Scientist: An arginine stands on a helix at the binding site of our target, antibiotic biosynthesis monooxygenase from Alphaproteobacteria.

The target sequence is MVFEIARLTIDPPRAAEFEAAVAQAESLFRADAGCTGFALQRVEEEAGGYQLVVGWTSIAAHNDVFRATQNFQDWRALAGPFFTEPPQVIHTSTVIGTVSIA

The starting nanobody, numbered sequentially rather than by an antibody scheme, is QVKLQESGGGLVQPGESLTLSCAVSVRIFGPDEMGWYRQAPGKQREMVASIEHFGITIYLDSVKGRFTVSRDNTKNTVKLQMNSLKPEDTAIYYCNAYLFTKRGFRNYWGQGTQVTVSS

Structure prediction before any mutation:
């Protein structure tokens, strides 16, 4: 199991609209069999900064399976208009401690 | 208005090769992701290959090692080299571009080009 960590940047006055779009997009991720959790976090130090955290069964479940689906394209259509720069994406595994998202 | 125009489709025998090309009507300045999707009769559209601005590529498992996506930023084109073609590769192939615009990132599609691999 891995976490997708996506740093997202939007124009701060559009924050409420963006958050509503991500809420609408949540089901697109959760419908995918490889998805194990979904969360959007606001970066407290940066107006318009967000971190999308998605649990995946593997990196391939995200990159090879989910990204090939219509749901991924629907996600890009919902959220893409808000981004002021491309998302920065890494994948992490928990080495020490416990992290759980649903 | 952004337009994507595919070319290079056609009818081939199993084991042969084709090169698809997609011309983008505007100069690409910023970060982007471009690629190819396909749709066979009675099936959902699926991603075949994508390439982002810095050259990182993603491929459908069934085409890995046979297909190669590339881009030429000076000509605003993306290409798909399809080698060792099989009847299962028969589909309409669509160019896709995810481009940064004044209104954020926007998703664009071509009209498609037919690839037929005879059995």

What meets that arginine, R67?

Colleague: Binder E33 forms a salt bridge with it, while CDR3 reaches target R76 and the loop from G80 to P86. Every structure and binding effect we discuss is computed, not measured. Each variant is compared with the template, the best design so far.

Scientist: Is P31I/I58E/F100H harmful or helpful?

Colleague: Harmful, the predictions say. In the template, P31 rests on target P86, I58 on N63 and R67, and F100 on T84. The variant has no reliable pose, so I cannot single out a mutation.

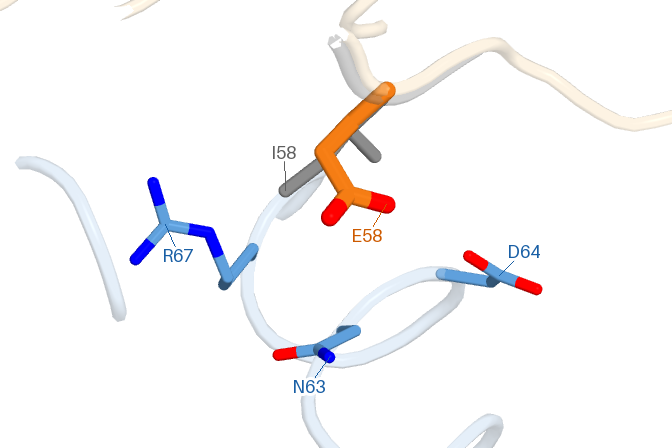
I58E laid onto the earlier pose near target N63, D64 and R67, with the old side chain gray, the new one orange and target residues blue. Throughout, dashed lines are the polar contacts of just the one model drawn; a bond that most other predictions lack is treated as absent in the text.

Scientist: Predict the consequence of Y98D/F105Y/R106K for target engagement.

Colleague: Probably weaker engagement, with no dependable placement. These CDR3 positions normally cover target R76 and much of the loop. Aspartate might seem to suit R76, but it gives up a ring, and the other mutations cloud its effect.

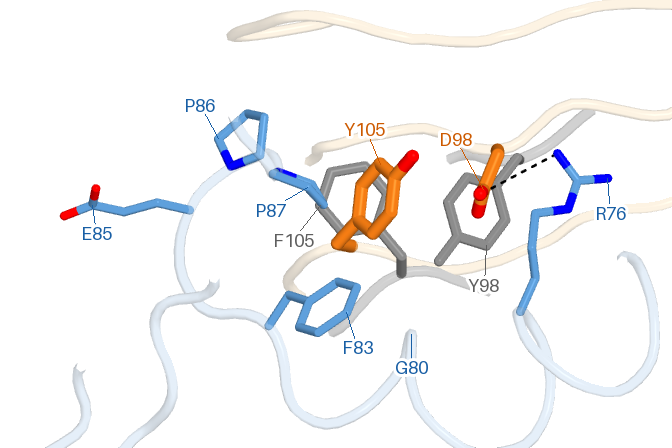
F105Y and Y98D near target R76, G80, F83 and P86.

Scientist: Would D32F be a gain or a loss for binding?

Colleague: Neither, as modelled. Neither side chain at this CDR1 position holds a steady target contact. The salt bridge from binder K64 to target D64 disappears, at no evident cost.

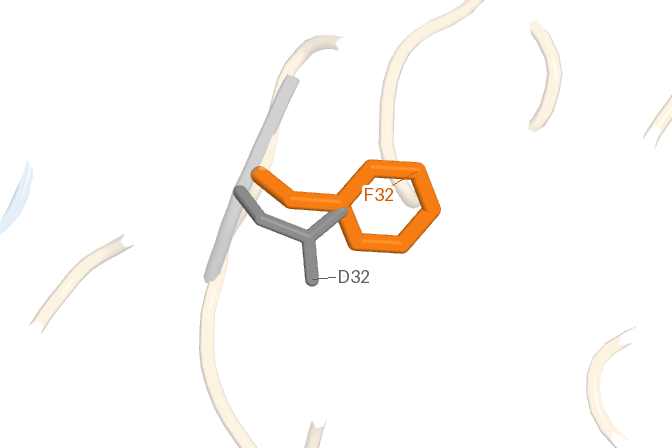
D32F, with no target residue close enough to draw.

Scientist: Does I58F/R106H/N107D show enhanced affinity over the template?

Colleague: Yes, predicted affinity is enhanced, and this becomes the template. F58 in CDR2 keeps the packing on target N63 and R67, and H106 stays on P81. Position 107 trades a hydrogen bond to target Q73 for a salt bridge with R76. Binder E52 also pairs with R67, while Y37 loses its hydrogen bond to Q73. Better charge pairing plausibly helps, though no mutation is isolated.

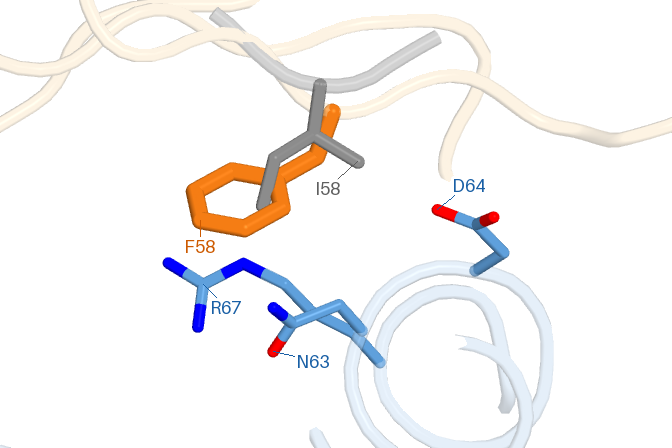
I58F beside target N63, D64 and R67.

Scientist: Is D107E harmful or helpful?

Colleague: Very harmful, by the prediction. D107 pairs with target R76, but glutamate yields no trustworthy pose. The charge is the same, so I infer that the extra methylene spoils the fit.

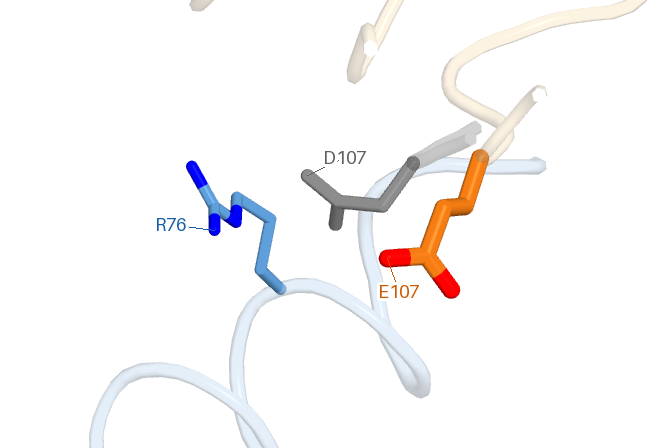
D107E beside target R76.

Scientist: What do you predict for F58R/Y98H?

Colleague: Probably much weaker engagement, and the pose becomes uncertain. Both original rings lie against target arginines, F58 on R67 and Y98 on R76. R58 could repel R67, and histidine offers less nonpolar surface. Either might be responsible.

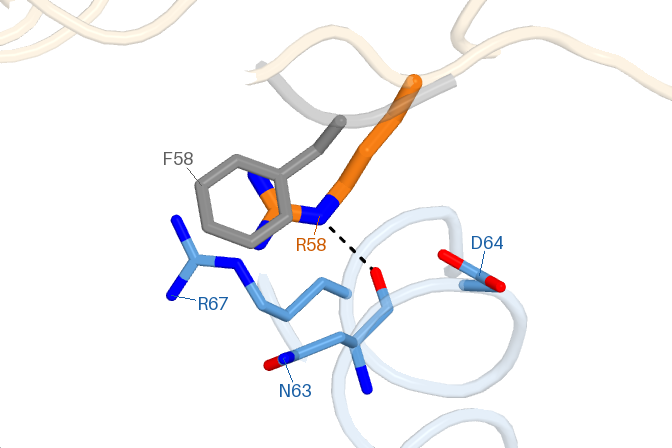
F58R near target N63, D64 and R67.

Scientist: Would E33R/F105L/H106Y be a gain or a loss?

Colleague: A large predicted loss, without a credible pose. Template E33 bridges both target R67 and R76, so arginine there could turn attraction into repulsion. But the loop contacts of F105 and H106 are also at stake.

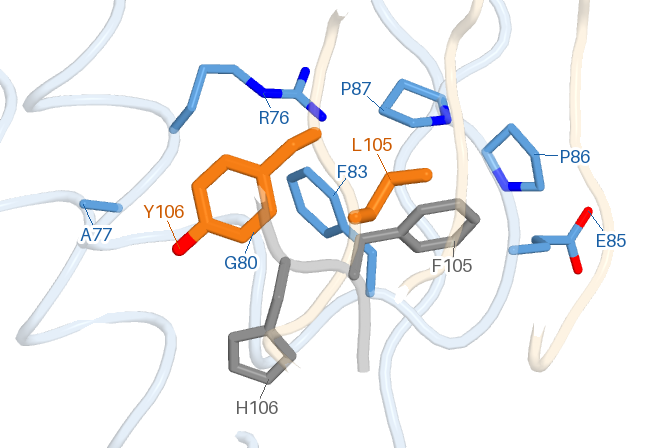
F105L and H106Y near target R76, G80, F83 and P86.

Scientist: Does F105A enhance affinity?

Colleague: No, predicted affinity is comparable, and the template stays. Alanine keeps the backbone hydrogen bond and packing with target G80 but leaves F83, E85 and P86. Binder F100 picks up those three, which may compensate.

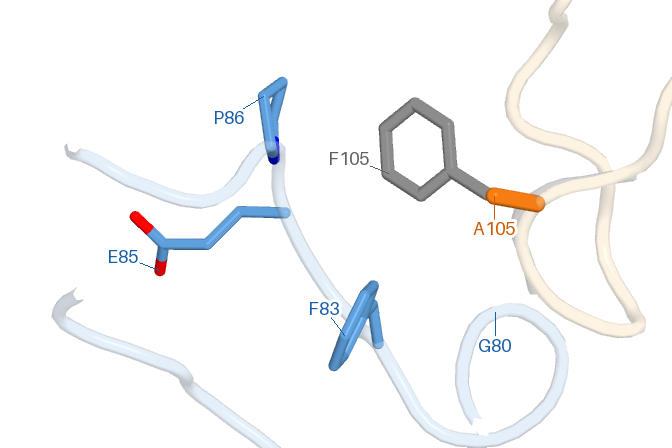
F105A near target G80, F83, E85 and P86.

Scientist: Is Y59P/F105W/D107E harmful or helpful?

Colleague: Very harmful, the calculation suggests, with no settled pose. Y59 only grazes target D64, F105 covers the loop, and D107 pairs with R76. D107E is already costly alone, so we learn little about the other two.

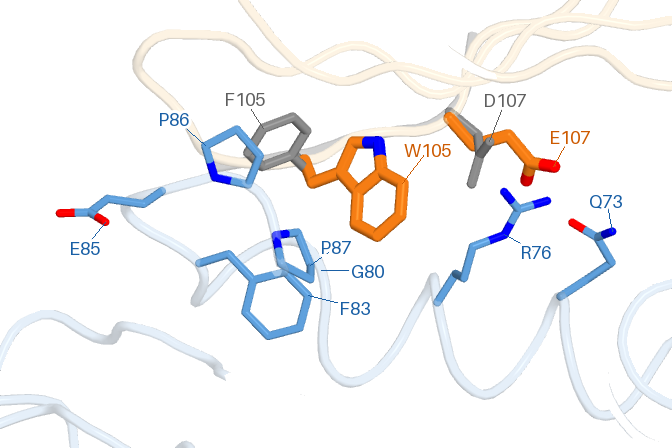
F105W and D107E near target R76, G80, F83 and P86.

Scientist: Predict the consequence of F100L.

Colleague: Probably much stronger engagement, and it becomes the template. F100 packs against target T84, whereas leucine just brushes F83 and T84. Binder M47 gains contact with R67, and E52 loses its salt bridge there. The contacts don't explain so large an improvement.

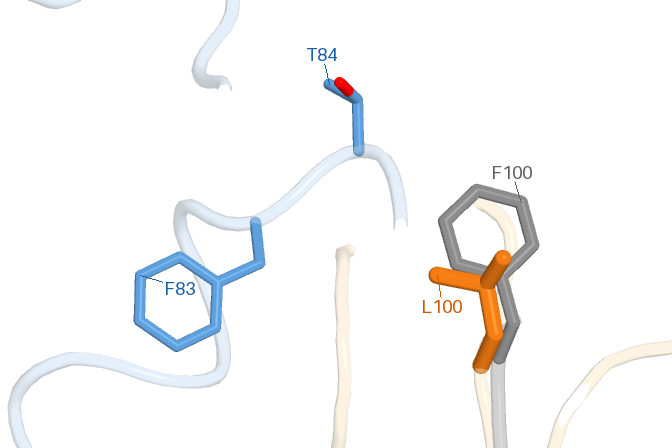
F100L beside target F83 and T84.

Scientist: Would G104A be a gain or a loss?

Colleague: A large loss, as computed. This CDR3 glycine skims target G80, P81 and F83, while alanine presses on P81. Perhaps there is no room for a methyl group, or the backbone needs a shape that glycine adopts most easily.

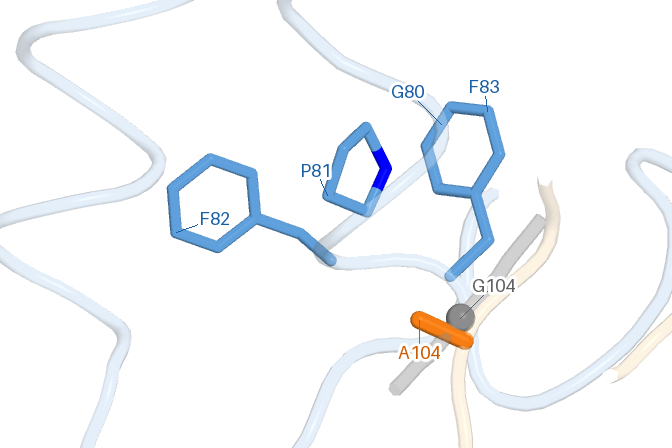
G104A beside target G80, P81, F82 and F83.

Scientist: Does E33G enhance affinity?

Colleague: No, predicted affinity is greatly diminished, and no convincing pose remains. Glycine removes the carboxylate shared by target R67 and R76. As a lone mutation, it suggests that this double salt bridge anchors the interface.

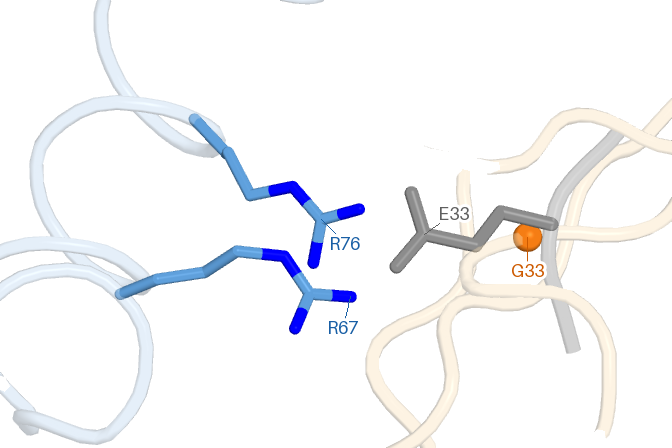
E33G near target R67 and R76.

Scientist: Is Y98F/R103G harmful or helpful?

Colleague: Very helpful in the prediction, so both enter the template. F98 still lies on target R76, without the hydroxyl. R103 grazes P81, and glycine also comes lightly against F83 and T84. At R67, binder S50 gains a hydrogen bond and E52 regains its salt bridge, while M47 withdraws. CDR3 may settle more comfortably, but I cannot divide the credit.

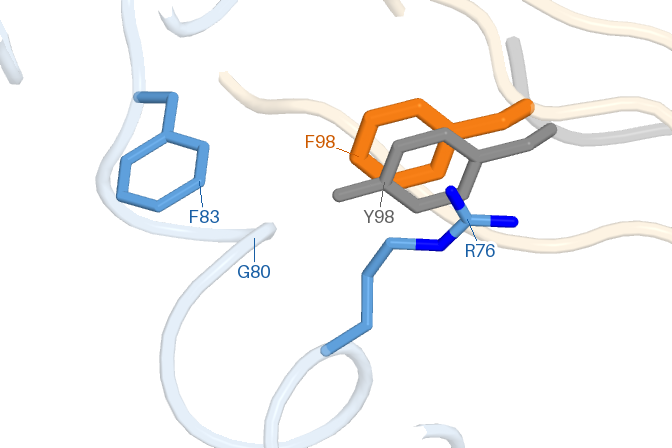
Y98F near target R76, G80 and F83.

Scientist: What do you expect from F58Y/Y59K/L100R?

Colleague: Probably no change in engagement, so we keep the template. Y58 preserves the packing on target N63 and R67, and position 59 still hardly reaches D64. R100 packs on T84 and hydrogen bonds to its backbone, but the salt bridge from binder E52 to R67 goes. These effects may cancel.

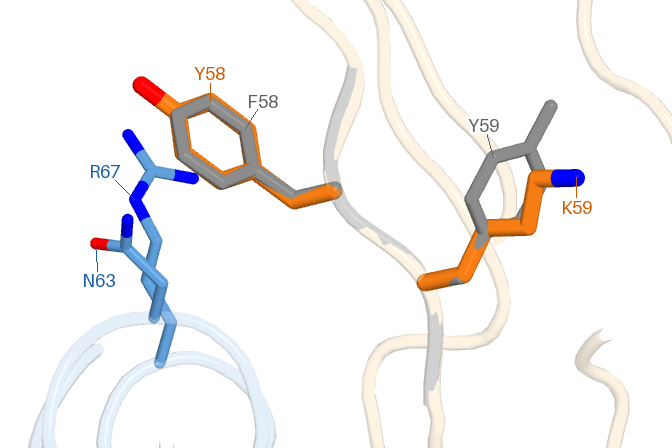
F58Y and Y59K near target N63 and R67.

Scientist: Would F98W be a gain or a loss?

Colleague: Neither, as predicted, and F98 stays. Tryptophan keeps target R76 and extends to F83 and P87. Binder Y37 gains a hydrogen bond to R76, while E52 loses its pairing with R67. The bigger ring seems to fit without adding a benefit.

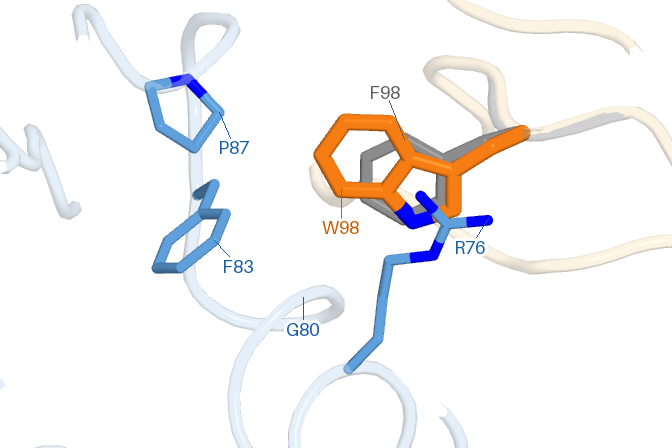
F98W near target R76, G80, F83 and P87.

Scientist: Does F98Q enhance affinity?

Colleague: No, computed affinity is sharply diminished, with no reliable pose. Glutamine replaces the ring lying on target R76 with a flexible polar chain. Since tyrosine, phenylalanine and tryptophan all serve, I infer that R76 favors a broad aromatic face.

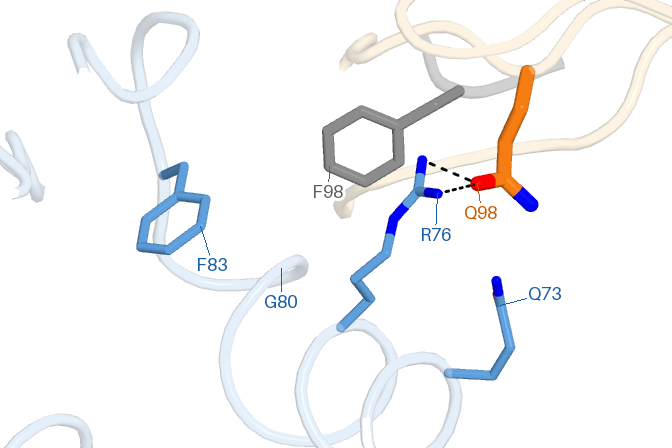
F98Q near target Q73, R76, G80 and F83.

Scientist: Is G104M harmful or helpful?

Colleague: Very harmful, according to the prediction. Like alanine, methionine replaces glycine's light contacts with packing on target P81. Binder F105 also switches its backbone hydrogen bond from G80 to F83 and meets T84. A side chain here seems to disturb how CDR3 sits.

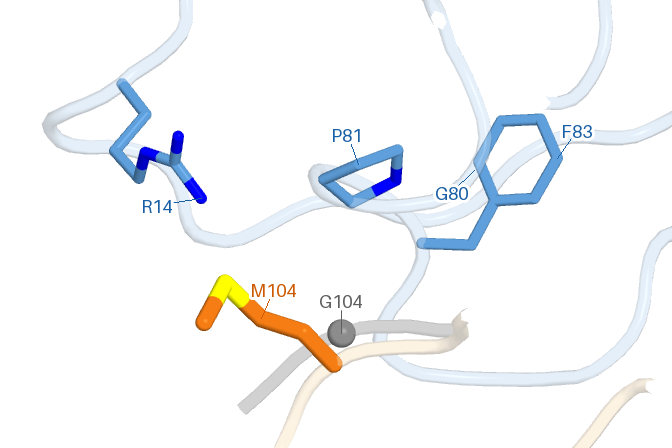
G104M near target R14, G80, P81 and F83.

Scientist: Which design is best overall?

Colleague: The one carrying I58F/Y98F/F100L/R103G/R106H/N107D. It is predicted to bind far better than the start, with a confidently modelled interface.

Its sequence is QVKLQESGGGLVQPGESLTLSCAVSVRIFGPDEMGWYRQAPGKQREMVASIEHFGITFYLDSVKGRFTVSRDNTKNTVKLQMNSLKPEDTAIYYCNAFLLTKGGFHDYWGQGTQVTVSS

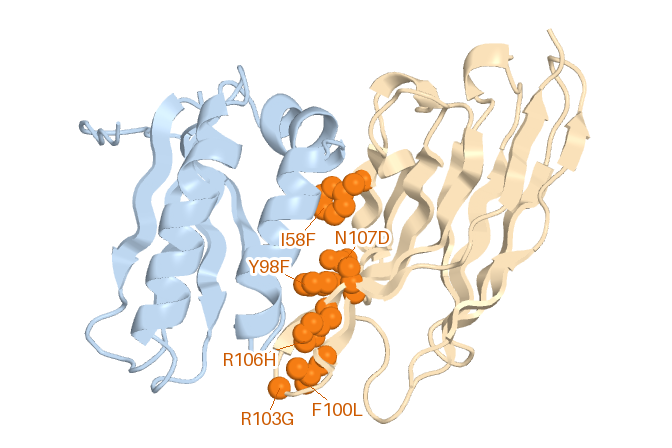
The whole final complex, with the target pale blue, the binder pale orange and side chains that differ from the start as orange spheres.

Scientist: So what does this target want from a binder?

Colleague: The predictions favor acids and aromatic rings around target R67 and R76. Binder E33 bridges both, and the short D107 pairs with R76. F98 lies on R76 and F58 on R67, with S50 and E52 adding polar contacts to R67. Framework residues cover target A68, Q70 and Q73.

Along the target loop, they favor glycine at binder 104, the backbone hydrogen bond from 105 to G80, and leucine over phenylalanine at 100. Glycine at 103 and histidine at 106 belong to improved combinations, but neither is isolated. They argue against removing the acid at 33, lengthening it at 107, replacing the ring at 98 with a small polar group, or adding a side chain at 104.